# Minibinder interface with thioredoxin domain-containing protein 17

The target was thioredoxin domain-containing protein 17.

Target sequence: MVIQHNVKGYEAFTKLVEELESNADGQPIHVLFSGGKDETGASWCPYCVKAEPVVHDALPKAPEKSHFIHVDVGERAYWKDLNCPFRKDPNTHLIFLPTLLRWKSPQRLDGERVSNKDLVEMIFEDED

Starting binder sequence: SRKNYSKEAREILFNPDGLAIAAVKVGVAEAIKAGISDLEGMKVAIRKNYGPSLDKVLRDDKLFEALVKEIRENKFQ

Predicted starting complex, target first:
């Protein structure tokens, strides 16, 4: 099974992914960026709510020893600001949520595509 | 061997320009917010702000027009 991580916010995400890169032996890192949830689990991002179970059910397809990071990007107002660091960072350049990507690779899915089981399984299975 | 993926699925996921396309989409959103409405003006602004690394995407007129249309039609989530 893939090694799973959960972080909230840009600083926690960049710290974690930098640590994993330093210790990764070329293992893939997959990242799901989602809108925030409150204490009840209610999210401001309906497409993220739809995508999360699809991504979770596909995790067994990820390479063993690889990493999966679930990132809560924060509040809606923070995300909607075009200066949001998740949008500005050249390694993410997020435009829609959810986004599922392979870290520092061109493979990515966003929006409703992250609820497409075949596409989500494919991004996890791509070891080349 | 892998599953038989459709040609469309492979084109979506295995596009080598995926990060550059994402960067151009971010730049389009920024240009629209700055009040730029014409395609060439947007390309100039994006090129100025992000440098020559995005030129392959910016020079593909049909792709760029499609990306602008996508951002205009899906301006928030």
């Amino acid at each position: 099974m893939v090694i799973q991580h959960n972080v909230k916010g840009y600083e926690a995400f960049t710290k974690l992914v930098e640590e994993l890169e330093s210790n990764a032996d070329g293992q893939p890192i997959h990242v799901l960026f989602s809108g925030g949830k409150d204490e009840t689990g209610a999210s401001w991002c309906p497409y993220c709510v739809k995508a999360e179970p699809v991504v979770h059910d596909a995790l067994p397809k990820a390479p063993e020893k690889s990493h999966f990071i679930h990132v809560d990007v924060g509040e809606r107002a923070y995300w909607k600001d075009l200066n949001c660091p998740f949008r500005k960072d050249p390694n993410t350049h997020l435009i829609f949520l959810p986004t599922l990507l392979r870290w520092k690779s061109p493979q990515r899915l966003d929006g409703e595509r992250v609820s497409n089981k075949d596409l989500v399984e494919m991004i996890f299975e791509d070891e080349d | 061997s892998r599953k038989n993926y459709s040609k469309e699925a492979r084109e979506i996921l295995f596009n080598p320009d995926g990060l550059a396309i994402a960067a151009v989409k971010v730049g389009v959103a920024e240009a629209i917010k700055a009040g730029i409405s014409d395609l060439e003006g947007m390309k100039v602004a994006i090129r100025k702000n992000y440098g020559p690394s995005l030129d392959k995407v910016l020079r593909d007129d049909k792709l760029f027009e499609a990306l602008v249309k996508e951002i205009r039609e899906n301006k928030f989530q």

All structures and mutation effects described here were computed, and none was measured in the laboratory.

## The F96 patch and the surface around M122

Trial 1 made the mutation E70K in binder helix 5, where the glutamate lay against target F96. Predicted affinity fell sharply, and the starting design remained the template. The variant could not be placed reliably on the target, so the charge reversal was only a possible cause.

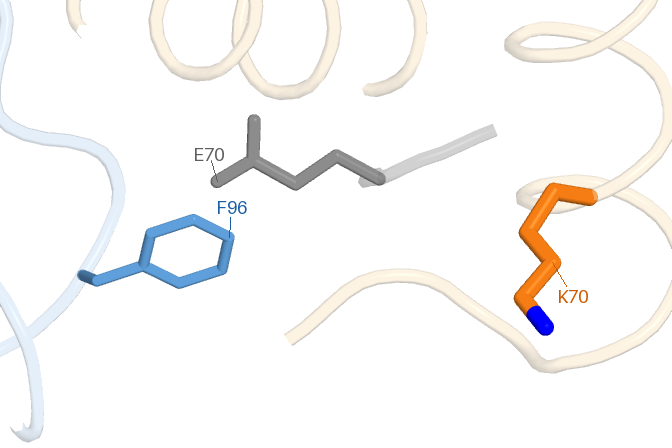
E70K overlaid on the earlier design's pose near target F96, with the old side chain gray, the new one orange and target residues blue. Here and below, any dashes link polar atoms that lie close in one sampled model; the text follows the consensus of the predictions, so the two can differ.

Trial 2 combined L13I in helix 1 with E30P in helix 2. The leucine had touched target Q107, L109, M122 and I123, and the glutamate had formed a salt bridge with target K88. The pair was predicted to impair binding and gave no dependable complex. Proline may have disturbed the helix, but neither mutation was tested alone.

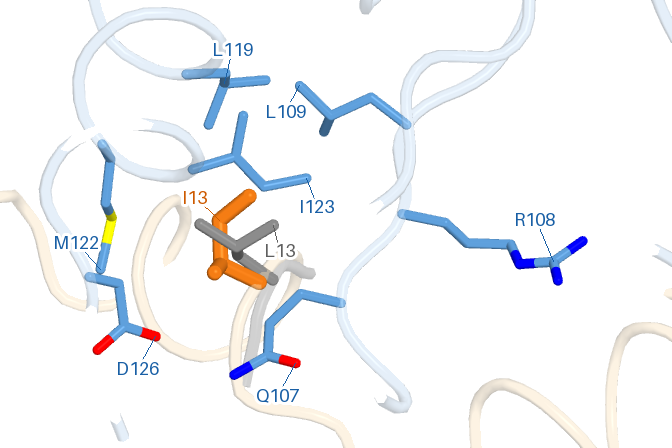
L13I with target Q107, R108, L109, L119, M122, I123 and D126.

In trial 3, K25R replaced a helix 2 lysine that rested on target I95. Predicted affinity was essentially unchanged, and the template kept lysine. The arginine reached target I95 and F96 and formed a salt bridge with D110, while binder I71 lost its contact with I95. These changes may have offset each other.

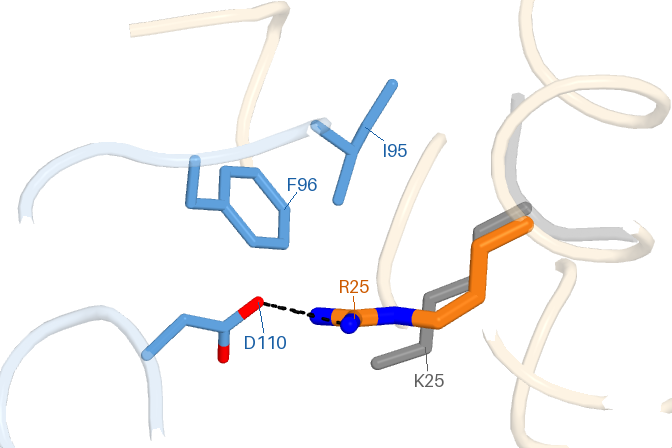
K25R with target I95, F96 and D110.

Trial 4 tested N15D at a binder loop residue that only grazed target P106. Predicted affinity was lower. The variant's placement was uncertain, and so slight an original contact did not explain the loss.

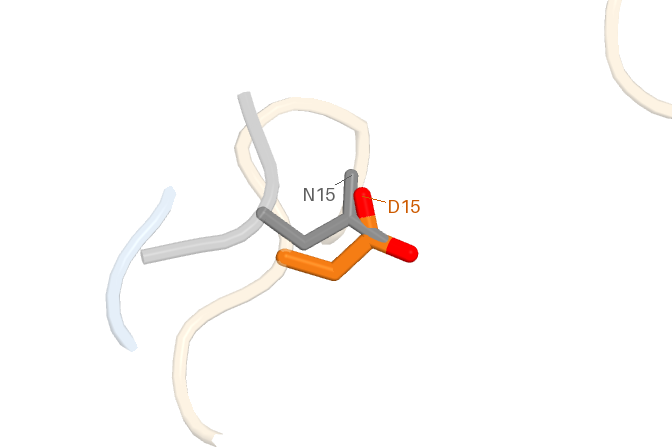
N15D, with no target residue near enough to draw.

Trial 5 introduced F14N in helix 1, where the ring had leaned on target M122 and D126. Predicted affinity rose, and this variant became the template. The asparagine made no lasting target contact, but binder E8 gained a salt bridge with target R113, and binder I12 reached target L109 and M122. Binder L13 lost target L109 and I123. Removing the bulky ring may have let the helix settle more favorably.

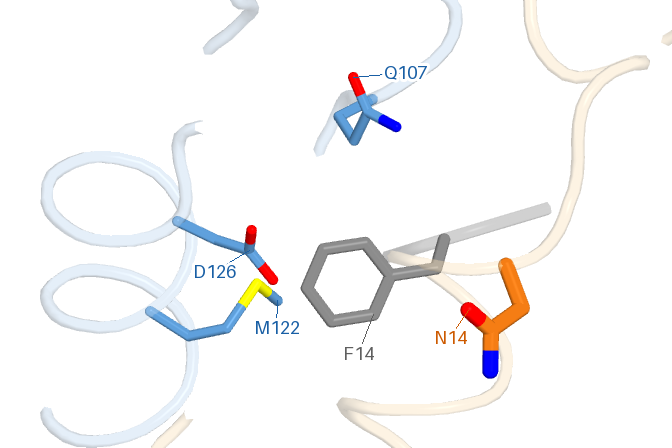
F14N with target Q107, M122 and D126.

In trial 6, E8R changed the helix 1 glutamate that now paired with target R113. The mutation was predicted to be very harmful. The arginine held no stable contact, and binder A9 and I12 both came away from target M122. Repulsion between the two arginines plausibly displaced the helix.

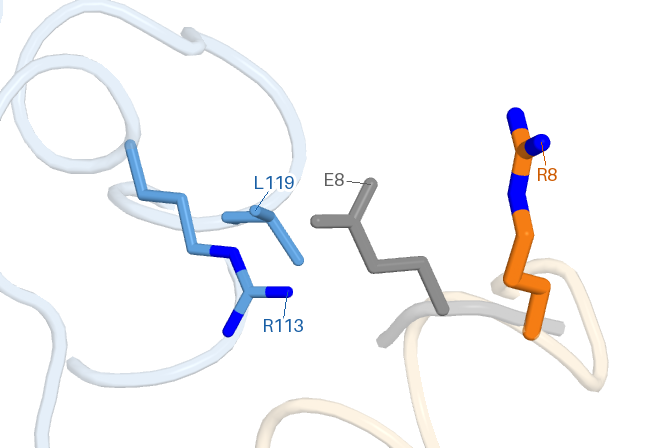
E8R with target R113 and L119.

## Binder helices 2 and 5

Trial 7 paired K3I with A22M. Binder K3, in the N-terminal loop, had formed a salt bridge with target E125 while lying near the like-charged K61, and binder A22 in helix 2 had touched target R108. Predicted affinity was far lower, with no reliable arrangement of the two chains. Crowding at position 22 or the lost salt bridge could have been responsible.

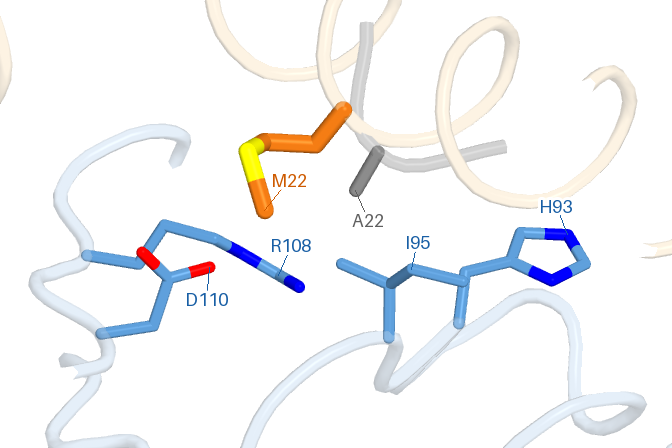
A22M overlaid on the earlier design's pose, with target H93, I95, R108 and D110.

Trial 8 applied E70I to the helix 5 glutamate beside target F96. This was predicted to impair binding severely, and the modelled complex was uncertain. A hydrophobic residue might seem suited to an aromatic neighbor, but the losses with both isoleucine and lysine suggested that the glutamate's charge or shape mattered.

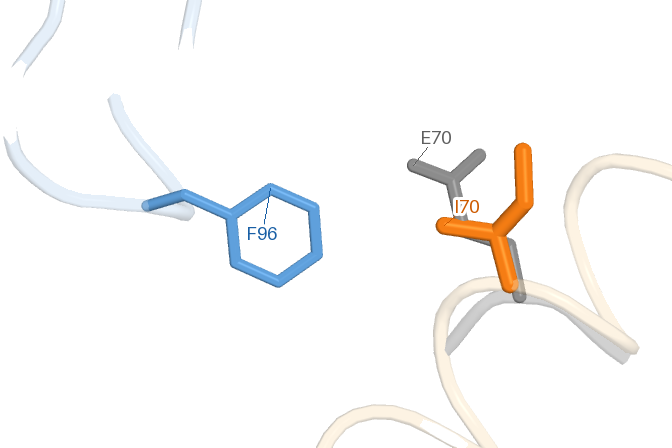
E70I with target F96.

Trial 9 brought together G18S in helix 2 and S53K in helix 4. The glycine had only brushed target P106 and R108, and binder S53 had no persistent target contact. Predicted affinity was higher, and both mutations entered the template. Binder S18 hydrogen-bonded to the backbone of target P106 and lay against R108, while binder K53 remained unengaged. Elsewhere, binder L13 regained target L109 and I123, and binder E8 lost its salt bridge. The new hydrogen bond was a plausible contributor, although no variant separated the two mutations.

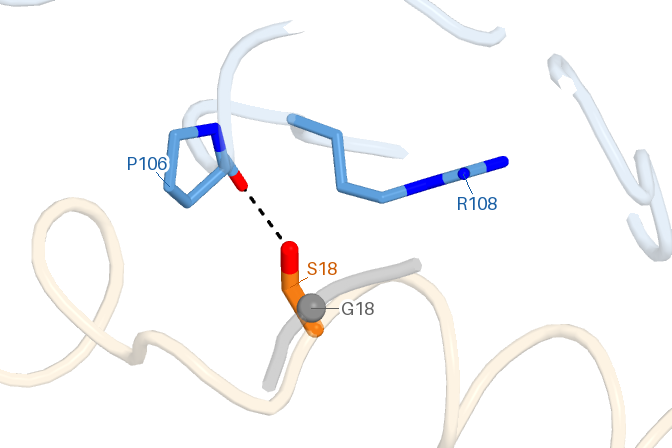
G18S with target P106 and R108.

In trial 10, V26K replaced a helix 2 valine that sat against target H93 and I95. Predicted affinity fell steeply, and no trustworthy binding geometry emerged. A long, positive side chain probably fitted poorly at this compact contact near target R87 and K88.

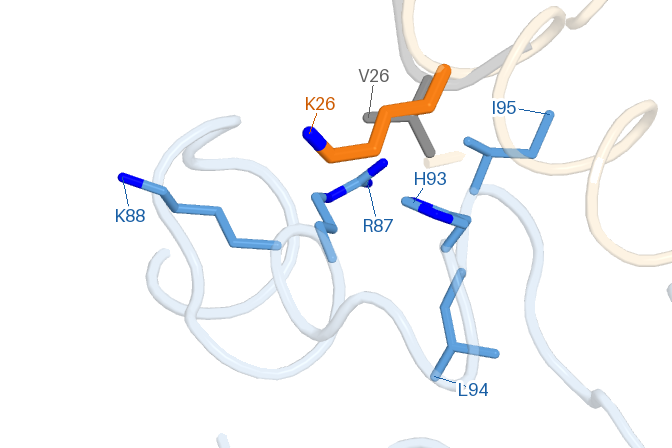
V26K with target R87, K88, H93, L94 and I95.

Trial 11 tried V26S at the same contact with target H93 and I95. It was predicted to be harmful, though less so than lysine. The serine only skimmed target R87, H93, L94 and I95. Together, the two trials suggested that this position needed a modest amount of nonpolar bulk.

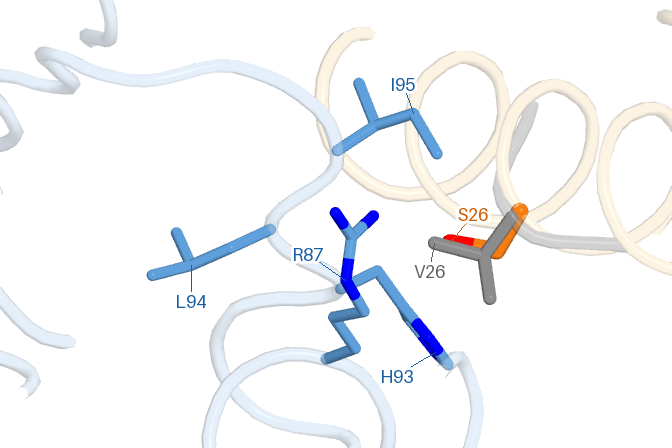
V26S with target R87, H93, L94 and I95.

Trial 12 made N74L in helix 5, where the asparagine touched target F96. Predicted affinity fell, so the template kept asparagine. The leucine still met F96, and the contacts offered no explanation for the difference.

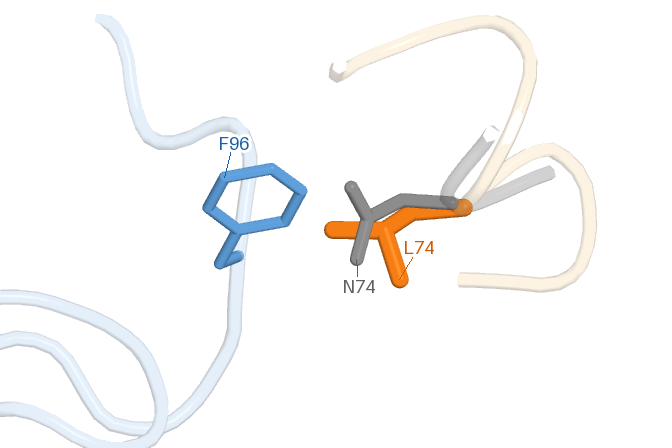
N74L with target F96.

In trial 13, L19R exchanged a helix 2 leucine that lay against target H93. The mutation was predicted to improve binding and joined the template. The arginine hydrogen-bonded to target N91 and rested along K104 and P106. Binder R2 also gained a salt bridge with target E125, although binder V26 lost target I95 and binder Q77 lost its hydrogen bond to target K80. Arginine probably suited the site because its long stem could pack while its tip reached a polar partner.

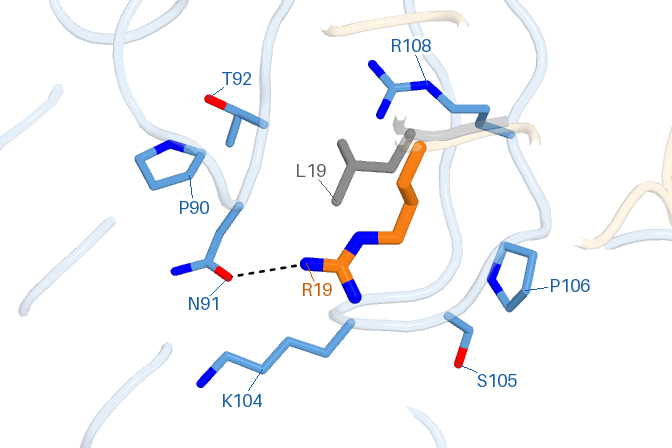
L19R with target P90, N91, T92, K104, S105, P106 and R108.

## Around target L119 and R108, and the binder's outer surface

Trial 14 combined I12F with A22S. The helix 1 isoleucine had contacted target R113 and L119, and the helix 2 alanine had contacted target R108. Predicted affinity was much lower, and the binder had no well-defined position on the target. The larger ring, the added hydroxyl or both may have upset close packing.

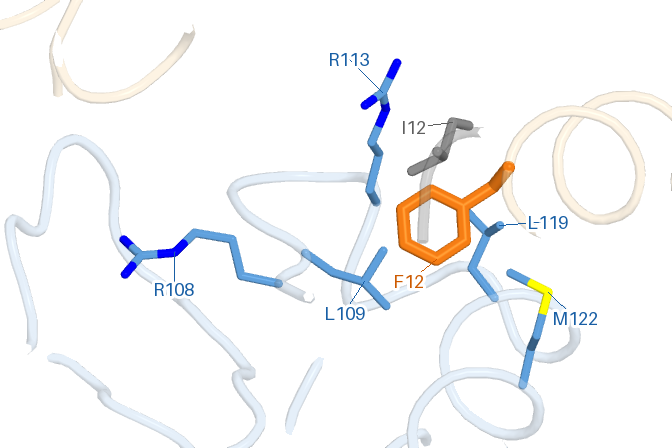
I12F with target R108, L109, R113, L119 and M122.

Trial 15 tested A9M in helix 1, where the alanine was only just within reach of target L119 and M122. Predicted affinity held about level, and the mutation was not carried forward. Methionine packed against target D118, L119 and M122, but binder R2 and Y5 lost contacts with target E125, and binder R10 lost target M122. The added packing apparently came at the expense of neighboring contacts.

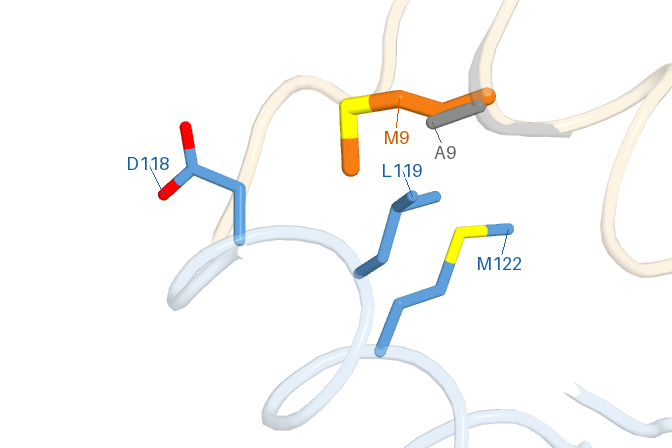
A9M with target D118, L119 and M122.

In trial 16, R59K altered a helix 4 residue with no regular partner on the target. The swap was predicted to be harmless but brought no gain and was not kept. Lysine likewise found no partner and preserved the charge, which probably explained the result, even though binder R2 and Y5 lost contacts with target E125.

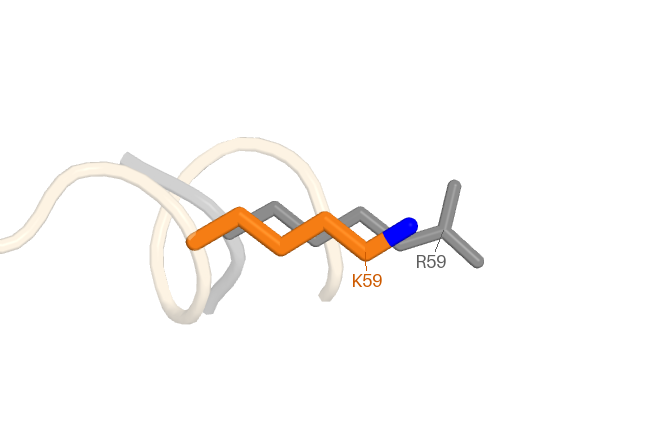
R59K, with no target residue close enough to show.

Trial 17 placed A66E at a helix 5 position that had no sustained target contact. Predicted affinity stayed about the same, and so did the template. The glutamate did not engage the target either. Binder R2 again lost its salt bridge with target E125, which suggested that this pairing contributed little.

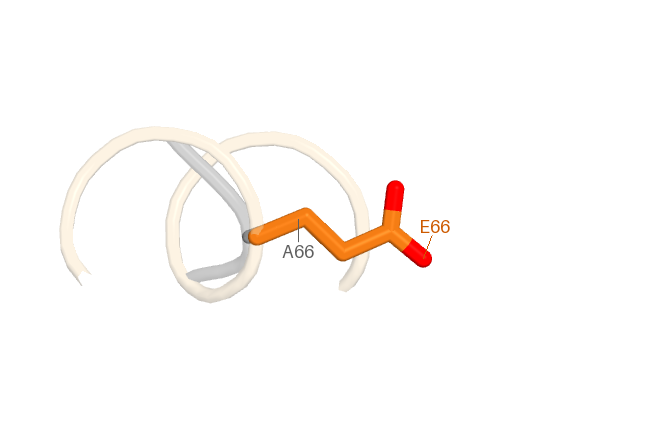
A66E, with no target residue within drawing range.

Trial 18 joined A22W in helix 2 with I71Q in helix 5. The alanine had touched target R108, and the isoleucine had covered target I95 and F96. Together they were predicted to be strongly harmful, and no credible complex resulted. Tryptophan may have been too large, or glutamine too polar for the hydrophobic patch; the trial could not distinguish these.

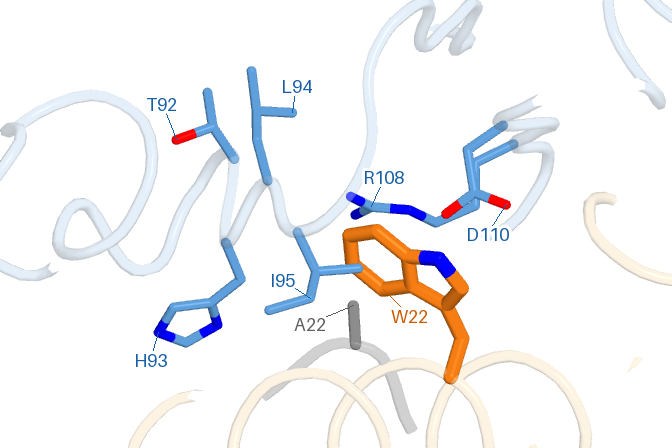
A22W overlaid on the earlier design's pose, with target T92, H93, L94, I95, R108 and D110.

## The whole interface

The best design was the template from trial 13, carrying F14N, G18S, L19R and S53K. Its predicted affinity was far higher than that of the starting design, and its interface was modelled with confidence.

Final binder sequence: SRKNYSKEAREILNNPDSRAIAAVKVGVAEAIKAGISDLEGMKVAIRKNYGPKLDKVLRDDKLFEALVKEIRENKFQ

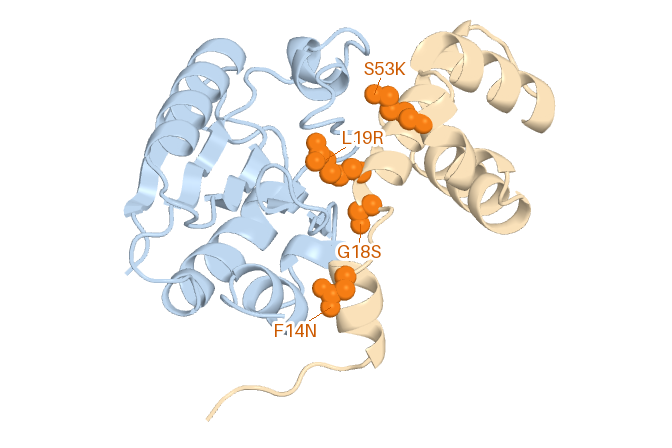
The final complex, with the target pale blue, the binder pale orange and side chains that differ from the start as orange spheres.

The predictions favored a binder that covered two largely hydrophobic patches. Aliphatic I12 and L13 of the binder met the surface around target L109, L119, M122 and I123, while binder V26 and I71 met target H93, I95 and F96. Of these four, only position 26 was varied alone, and valine was preferred to serine or lysine. Beside target F96, the predictions also favored keeping binder E70 and N74.

Around those patches, the favored binder residues were polar: asparagine in place of phenylalanine at 14, arginine at 19 reaching target N91, and serine at 18 bonding to the backbone of target P106, the last tested only alongside S53K. Alanine remained the cautious choice at 22, since every replacement had much lower predicted affinity, though always with a second mutation.

The predictions argued against positive charge at binder positions 8, 26 and 70, aspartate at 15, isoleucine at 70 and leucine at 74. Extra contacts from longer side chains at 9 and 25 brought no predicted benefit, as other contacts were lost in exchange.